Biochemist: A lone phenylalanine among several isoleucines marks this site on our target, a eukaryotic 14 kDa zinc-binding protein.

The target sequence is: MSSEKEAALRRLDDSPTIFDKIIKKEIPSTVVYEDEKVLAFRDINPQAPTHILIIPKVKDGLTGLAKAEERHIEILGYLLYVAKVVAKQEGLEDGYRVVINDGPSGCQSVYHIHVHLLGGRQMNWPPG

The starting minibinder, 90 residues long, is: PSLEELKEEFFQLMTEFMKARYPNMDVKAFRKYMEELFEEMEDEGPDYAFVELKELYAVNGEPSPELRKKIDKVKEKLKKKVNEKRAANQ

Here is the predicted structure of the unmutated complex.
Amino acid sequence: MSSEKEAALRRLDDSPTIFDKIIKKEIPSTVVYEDEKVLAFRDINPQAPTHILIIPKVKDGLTGLAKAEERHIEILGYLLYVAKVVAKQEGLEDGYRVVINDGPSGCQSVYHIHVHLLGGRQMNWPPG
Amino acid sequence: PSLEELKEEFFQLMTEFMKARYPNMDVKAFRKYMEELFEEMEDEGPDYAFVELKELYAVNGEPSPELRKKIDKVKEKLKKKVNEKRAANQ
């Protein structure tokens, strides 16, 4: 097992991620929505004409969807609500896709739960 | 080069990478971020800290090939120097 893989495994719990730095404005981003609970910002390598990441500002152990507990129901619901608000702001009246990647097989690269909002083109079926 | 010289060189290269995407970025804030990264590197080891570098690329895209070569070269020197320092402190 490579030292990089071992280091990544050690960081899966409560360690800060790049998203914490984006929330603190230490790393720049293009913010499209922000309130006291949630930050939404553009993915600079978009996979669709609209590609926005929506994250909780307080991770509360939510490194991924698999770590969700009953106490997280409200924030998870709110993340989906914000996706709907942002989709309207982005003019996605013809529809969009919401994705949460979980774990290595889900292609999760940052272990701070984030919702992908994808739109502005015909989405393919099946996914992936 | 000293550890501090390598840190400064790495900071300058990473700043160049970020400015290509965000020309008006707050460089003072980014220096603070990089100082936190260097502290984590010394405390937890370079590979632990460099997970965050991979996350930075995932969010902001890859540097140009030319810049990537320079970054990787300094990164490897920095990693070696930090590991030598950490071993000497055991």
């Amino acid at each position: 097992m490579s030292s990089e893989k071992e280091a990544a495994l050690r960081r899966l719990d409560d360690s800060p991620t790049i998203f914490d730095k984006i929330i603190k404005k230490e790393i720049p981003s293009t913010v499209v929505y922000e309130d006291e609970k949630v930050l939404a910002f553009r993915d600079i390598n978009p996979q669709a004409p609209t590609h926005i990441l929506i994250i909780p500002k307080v991770k509360d152990g939510l490194t991924g969807l698999a770590k969700a507990e009953e106490r997280h129901i409200e924030i998870l619901g709110y993340l989906l609500y914000v996706a709907k608000v942002v989709a309207k702001q982005e003019g996605l009246e013809d529809g969009y896709r919401v994705v949460i990647n979980d774990g290595p097989s889900g292609c999760q690269s940052v272990y701070h739960i984030h919702v992908h909002l994808l739109g502005g083109r015909q989405m393919n079926w099946p996914p992936g | 080069p000293s550890l501090e010289e390598l840190k400064e060189e790495f900071f300058q290269l990473m700043t160049e990478f970020m400015k290509a995407r965000y020309p008006n970025m707050d460089v003072k804030a980014f220096r603070k971020y990089m100082e936190e990264l260097f502290e984590e590197m010394e405390d937890e080891g370079p590979d632990y800290a460099f997970v965050e570098l991979k996350e930075l690329y995932a969010v902001n895209g890859e540097p140009s090939p030319e810049l990537r070569k320079k970054i990787d070269k300094v990164k490897e020197k920095l990693k070696k120097k930090v590991n030598e320092k950490r071993a000497a402190n055991q």

How do they meet?

Structural biologist: All structures and outcomes here are computed, so experiments might tell a different story. The binder's first helix and the following loop cover target Pro28 and Ile44. Its second and third helices lie against target Ile18, Phe19 and Ile27, with salt bridges to target Arg11 and Lys21. Each trial makes replacements in the best binder so far, the baseline.

Biochemist: What does Tyr22→Ser + Glu36→Arg + Glu40→Tyr do?

Structural biologist: It is predicted to be harmful. Binder Tyr22 rests on target Pro28, Ser29 and Ile44, while the glutamates pair with target Lys21 and Arg11. The variant cannot be placed reliably, but losing both the ring and the complementary charges is a plausible cause.

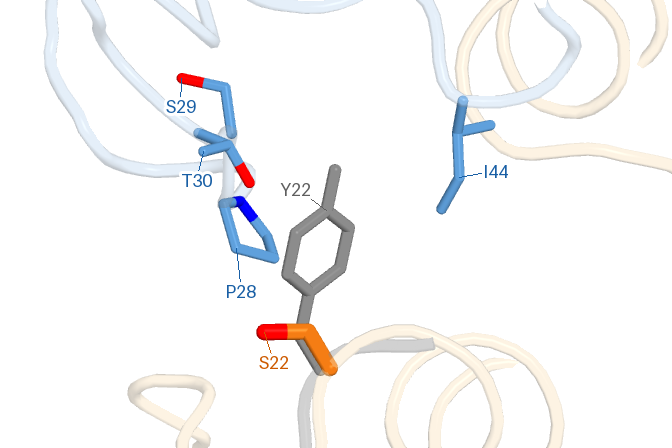
Tyr22→Ser is overlaid on the baseline pose, with the old side chain gray, the new one orange, and target Pro28, Ser29 and Ile44 blue. In every panel, a dashed line is a polar contact in that particular model; a bond that most other predictions lack is treated as absent in the text.

Biochemist: And Tyr48→Phe?

Structural biologist: That is predicted to be harmless, and the baseline stays. The ring still lies against target Arg10 and Arg11, trading a hydrogen bond to target Ser15 for a backbone one to Arg11. Binder Met25 leaves target Pro28, yet the hydroxyl seems dispensable here.

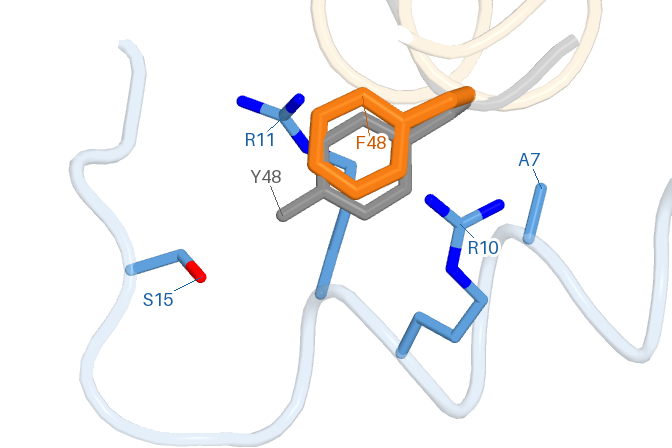
Tyr48→Phe is shown beside target Arg10, Arg11 and Ser15.

Biochemist: What about Glu55→Val?

Structural biologist: It is expected to reduce affinity. The glutamate fits against target Thr17, Ile18 and Val110 and hydrogen-bonds to the Ile18 backbone. The variant's pose is uncertain, but valine's side chain is shorter and cannot make that bond.

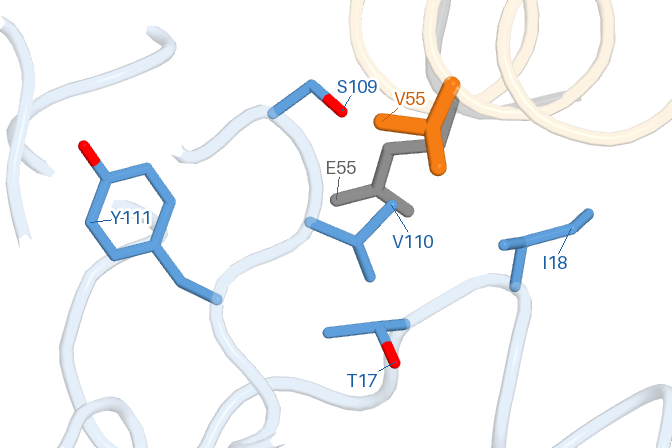
Glu55→Val is overlaid on the baseline pose near target Thr17, Ile18 and Val110.

Biochemist: How does Tyr22→Thr + Tyr48→Trp + Asn60→Phe fare?

Structural biologist: It gives a predicted loss, with no dependable pose. Threonine may cover target Pro28 less well, tryptophan adds bulk by target Arg11, and phenylalanine replaces an asparagine that only grazes target Ile27, Ile44 and Asn45. Their effects cannot be separated.

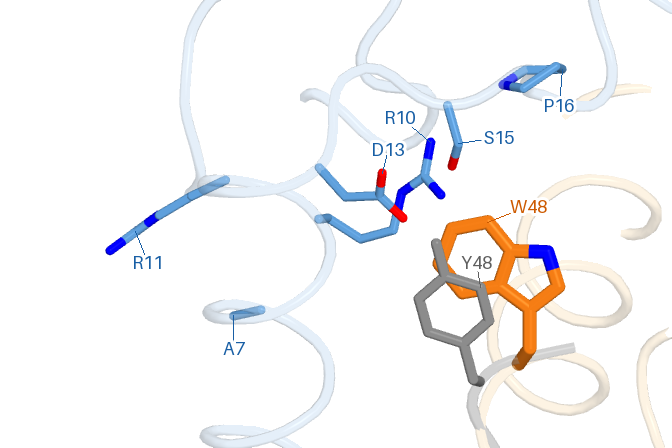
Tyr48→Trp appears with target Arg10, Arg11 and Ser15.

Biochemist: And Asp47→Tyr + Val51→Glu + Glu55→Tyr?

Structural biologist: The set is predicted to be harmful. It removes side chains that hydrogen-bond to target Ser3 and Ile18, and puts a charge where valine meets target Ala7, Ala8 and Arg11. Any of these could matter, since the new contacts are unresolved.

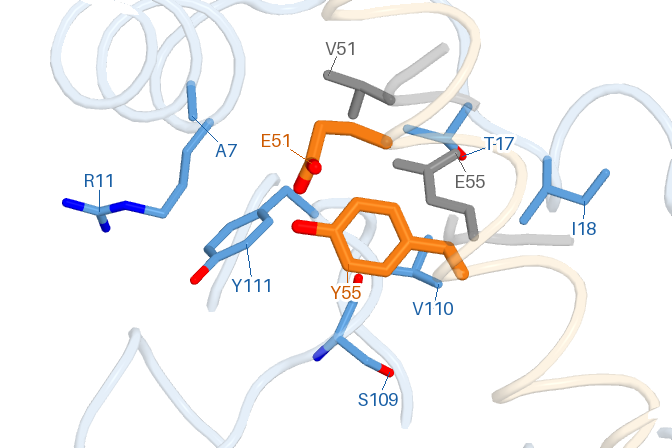
Glu55→Tyr + Val51→Glu is drawn with target Ala7, Arg11, Ile18 and Val110.

Biochemist: What comes of Gln12→Glu + Asp47→Glu + Leu56→Ile?

Structural biologist: A predicted loss, again without a trustworthy placement. Binder Gln12 has no lasting target contact, Asp47 bonds to target Ser3, and Leu56 spans target Ile18 and Ile27. Isoleucine branches closer to the backbone and may fit that surface less well.

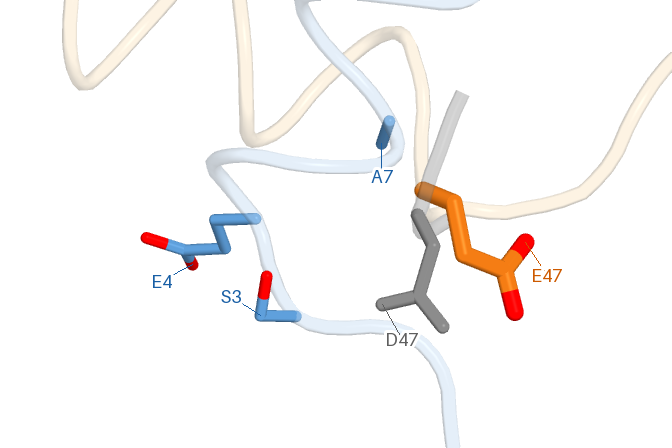
Asp47→Glu is shown with target Ser3, Glu4 and Ala7.

Biochemist: And Met25→Phe + Leu56→Ile + Asn60→Phe?

Structural biologist: Together they are expected to reduce affinity. Binder Met25 leans on target Pro28, and the other positions border target Ile27. Stiffer side chains might crowd this patch, though no reliable structure confirms it.

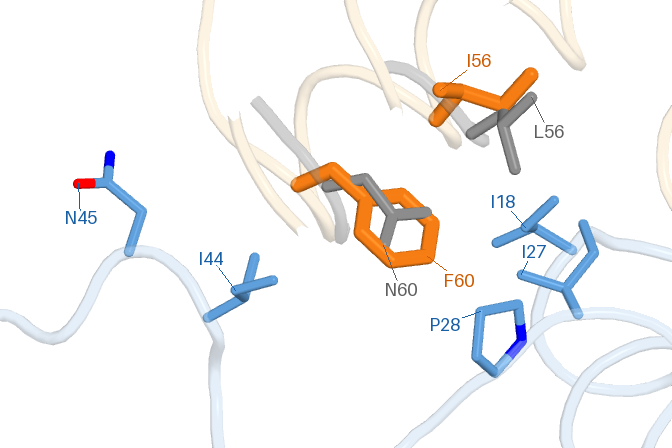
Asn60→Phe + Leu56→Ile appears beside target Ile18, Ile27 and Ile44.

Biochemist: What does Asn60→Met do?

Structural biologist: It brings a large predicted gain and becomes the baseline. Like asparagine, methionine only brushes target Ile27, Ile44 and Asn45, now also Pro28. A flexible, nonpolar chain may suit this largely hydrophobic spot, but such light contacts hardly explain the size of the effect.

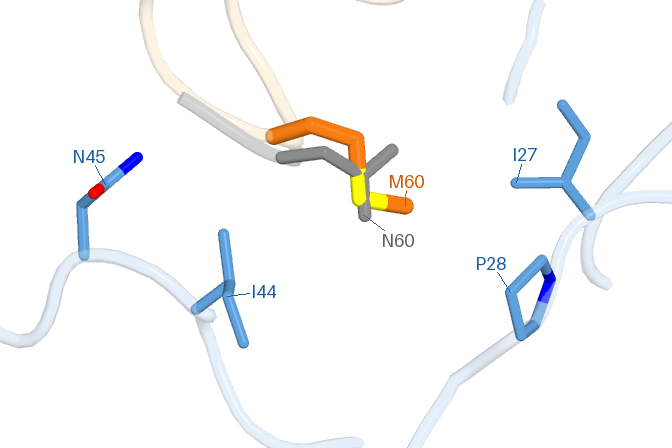
Asn60→Met is drawn with target Ile27, Pro28, Ile44 and Asn45.

Biochemist: How about Glu44→Asp + Glu52→Asn + Glu55→Tyr?

Structural biologist: That is predicted to be very harmful. Binder positions 44 and 52 lose their salt bridges to target Arg10 and Arg11. Tyrosine keeps the packing at position 55 but not the bond to the target Ile18 backbone, so lost polar interactions are the likely cost.

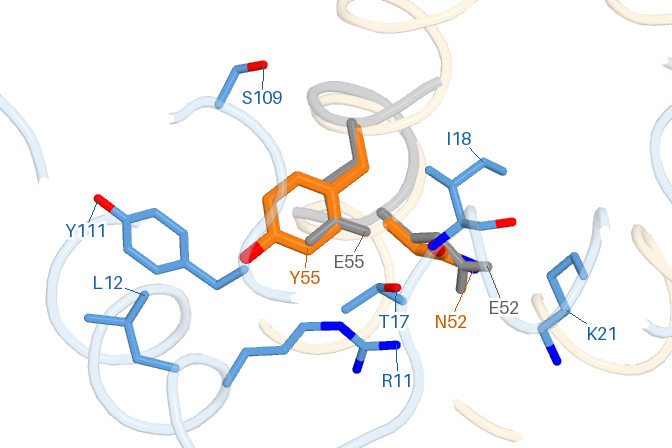
Glu55→Tyr + Glu52→Asn is shown near target Arg11, Thr17 and Ile18.

Biochemist: And Asp47→Glu + Val51→Glu + Leu56→Ile?

Structural biologist: The predicted loss is large. Neither new glutamate holds onto the target, giving up its Ser3, Ala7 and Ala8, perhaps through repulsion from its Glu4. Isoleucine reaches target Ile18 but no longer Ile27, and the binder's second helix also sheds contacts.

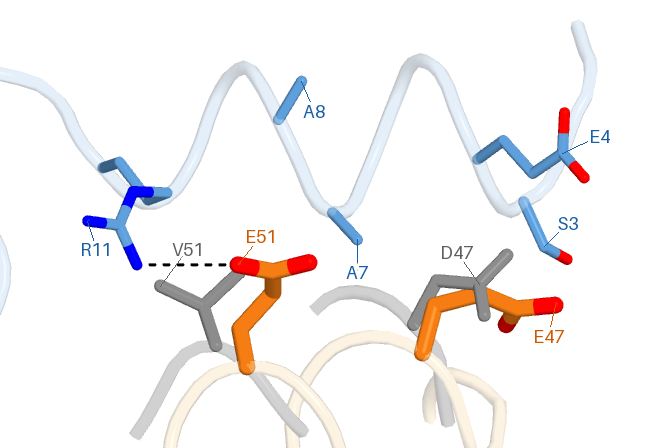
Val51→Glu + Asp47→Glu appears with target Ser3, Glu4, Ala7 and Ala8.

Biochemist: What follows from Phe30→Tyr + Asp47→Phe + Glu55→Trp?

Structural biologist: It is expected to reduce affinity sharply. A hydroxyl arrives where binder Phe30 meets target Ile27, and large rings displace the hydrogen-bond partners of target Ser3 and Ile18. With the pose unsettled, these remain possible causes.

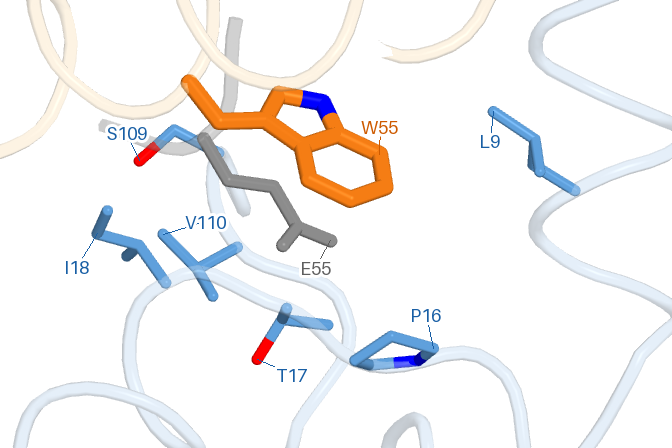
Glu55→Trp is drawn beside target Thr17, Ile18 and Val110.

Biochemist: And Tyr33→Asp + Glu40→Asp + Val59→Met?

Structural biologist: A large predicted loss, with no credible placement. Aspartate probably cannot replace a ring covering target Ile18, Lys21, Glu26 and Ile27. The shorter acid at position 40 may miss target Arg11, and methionine may crowd target Phe19, where valine sits.

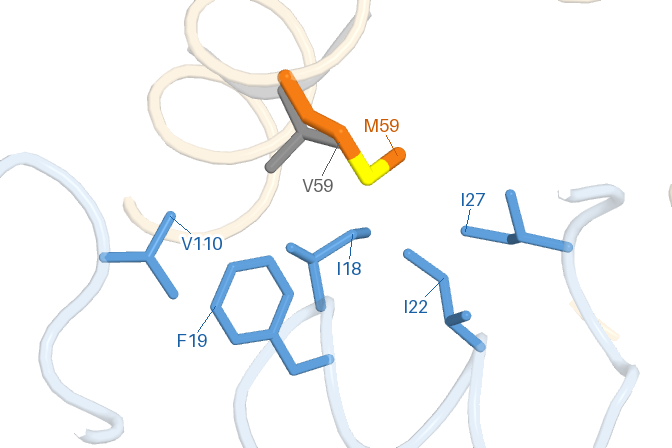
Val59→Met is shown with target Ile18, Phe19 and Ile22.

Biochemist: What about Lys32→Thr + Tyr33→Phe + Val82→Ile?

Structural biologist: This trial is predicted to be helpful, and all three replacements carry forward. Threonine still touches target Glu26 without lysine's salt bridge, phenylalanine keeps tyrosine's contacts, and position 82 stays off the interface. A less polar ring may suit target Ile18 and Ile27, but the contacts offer no clear explanation.

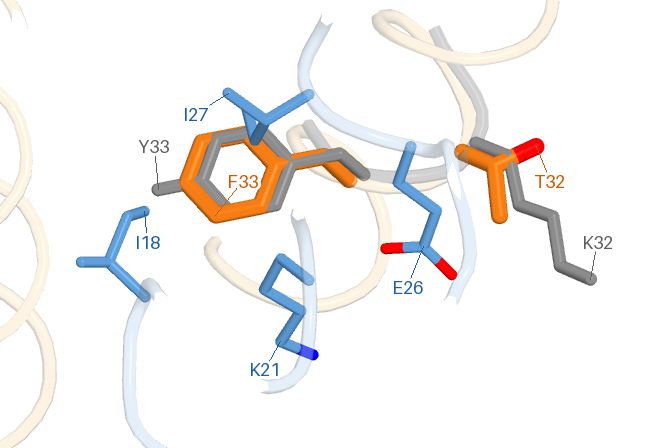
Tyr33→Phe + Lys32→Thr appears near target Ile18, Lys21, Glu26 and Ile27.

Biochemist: And Met18→Phe + Val51→Ile + Met60→Phe?

Structural biologist: It is predicted to be strongly harmful. Binder Phe18 adds target Ile27 to its Pro28 contact, but Ile51 loses valine's packing. In this baseline, binder Met60 has a backbone hydrogen bond to target Asn45, which phenylalanine exchanges for contact with target Ile22, Ile27 and Ile44. The second helix loses contacts, suggesting that added bulk shifts the binder.

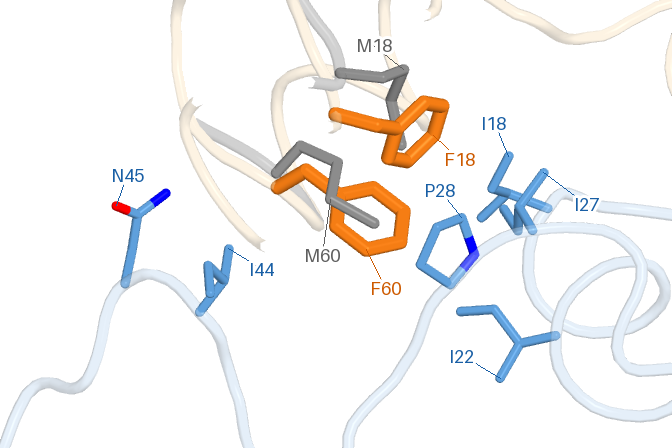
Met60→Phe + Met18→Phe is drawn with target Ile22, Ile27, Pro28 and Ile44.

Biochemist: How does Phe33→Tyr + Leu56→Ile + Met60→Phe compare?

Structural biologist: It produces a large predicted loss. Binder position 33 lets go of target Ile18, and position 56 of target Ile27. Phe60 makes the same exchange as before, while salt bridges to target Lys24 and Arg11 disappear. The new packing apparently cannot compensate.

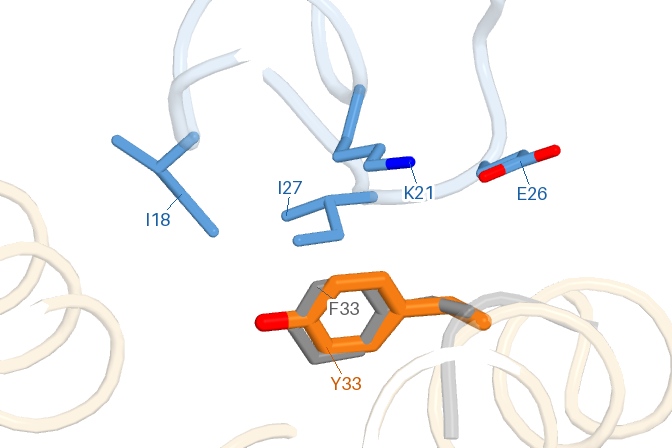
Phe33→Tyr is shown beside target Ile18, Lys21 and Ile27.

Biochemist: And Glu36→Lys + Glu44→Gln + Met60→Glu?

Structural biologist: These are expected to reduce affinity greatly. Lysine pairs with target Glu26 but forfeits bridges to target Lys21 and Lys24, and may repel the latter. Glutamine loses target Arg10, and binder Glu40 switches there from target Arg11. Glu60 drops the bond to target Asn45 and sets a charge against hydrophobic Ile44.

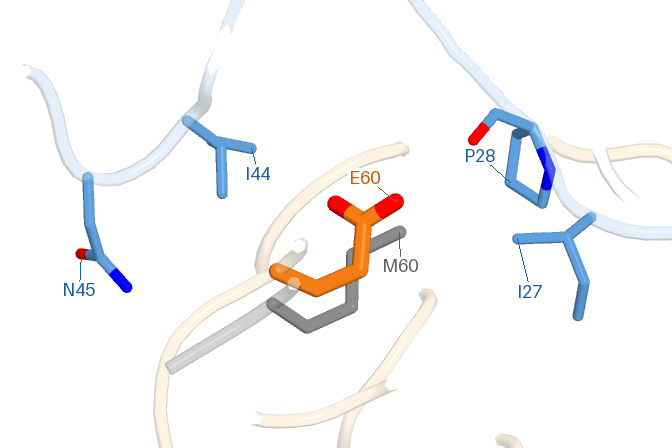
Met60→Glu appears with target Ile27, Ile44 and Asn45.

Biochemist: What does Lys54→Arg change?

Structural biologist: Predicted affinity is about the same, so lysine stays. Arginine forms a salt bridge with target Glu4, which lysine only skims. The pairing may merely repay the cost of shedding water.

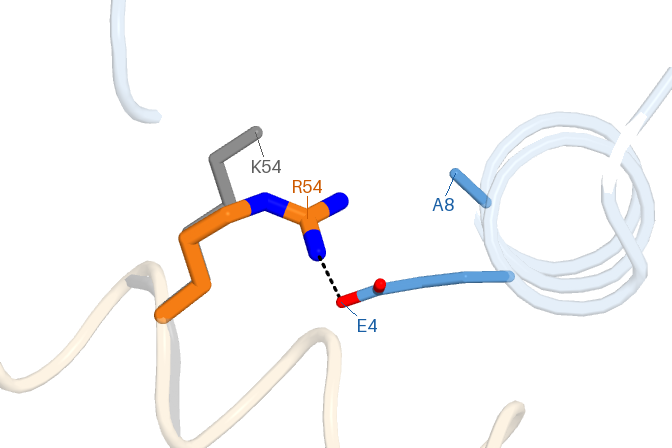
Lys54→Arg is drawn near target Glu4 and Ala8.

Biochemist: And Tyr22→Phe?

Structural biologist: It is predicted to be harmless, though it is not adopted. Either ring covers target Pro28, Ser29 and Ile44, which suggests that the hydroxyl contributes little.

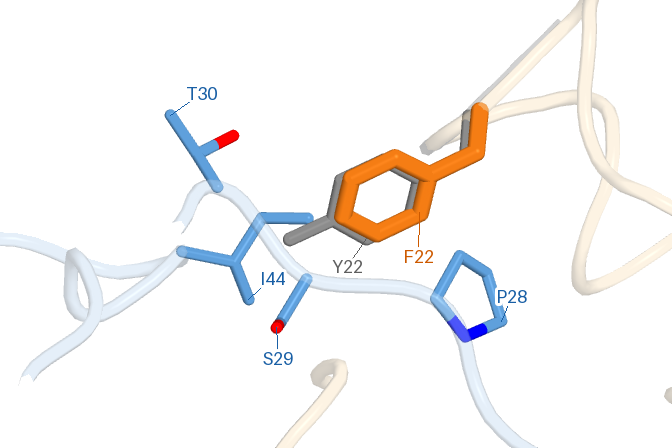
Tyr22→Phe is shown with target Pro28, Ser29 and Ile44.

Biochemist: What about Pro1→Gln + Val51→His + Glu52→Leu?

Structural biologist: The combination is expected to enhance affinity and becomes the baseline. Position 1 makes no lasting contact either way. Histidine meets target Leu12 instead of Ala7, Ala8 and Arg11, and leucine settles on target Thr17, which glutamate only grazes. Binder Tyr48 gains packing on target Ser15 and a bond to the Pro16 backbone, while links to target Arg10 and Ser3 vanish. Closer packing may outweigh those losses, but no replacement can take sole credit.

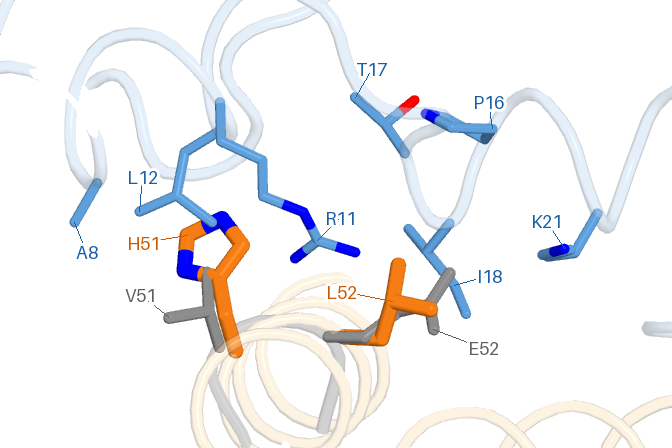
Glu52→Leu + Val51→His appears beside target Arg11, Leu12, Pro16 and Thr17.

Biochemist: Which design is best overall?

Structural biologist: That one, with a large predicted gain over the start and a confidently modelled interface. It carries Pro1→Gln + Lys32→Thr + Tyr33→Phe + Val51→His + Glu52→Leu + Asn60→Met + Val82→Ile.

Its sequence is: QSLEELKEEFFQLMTEFMKARYPNMDVKAFRTFMEELFEEMEDEGPDYAFHLLKELYAVMGEPSPELRKKIDKVKEKLKKKINEKRAANQ

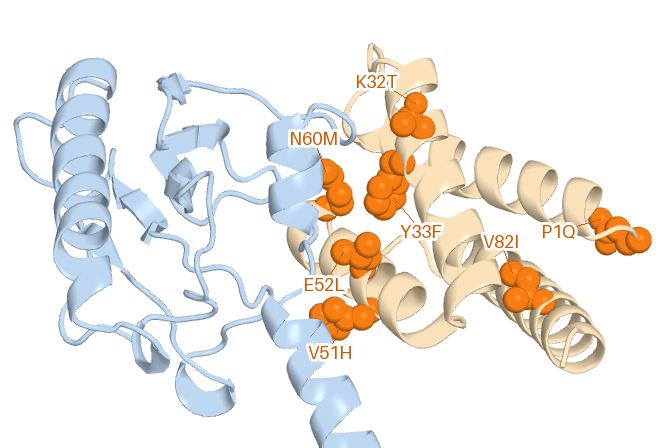
The whole final complex shows the target pale blue, the binder pale orange, and side chains that differ from the start as orange spheres.

Biochemist: So what does this target want from a binder?

Structural biologist: The predictions favor a closely fitted hydrophobic center: binder Phe33 and Leu56 on target Ile18 and Ile27, Phe30 on target Ile27, Val59 on target Phe19, and an aromatic ring at 22 over target Pro28. Methionine at 60 gives the only gain traced to a single replacement.

Around that center, they favor binder Glu55 bonding to the target Ile18 backbone, Glu36 facing target Lys21 and Lys24, and Glu40 facing target Arg11. A ring at 48, with His51 and Leu52, covers the target from Arg11 to Thr17.

They disfavor valine at 55 and, on evidence from combined replacements only, rings at 55 or 60, isoleucine at 56, and acids at 33, 51 or 60. An added contact seems worth little if it disturbs the existing fit.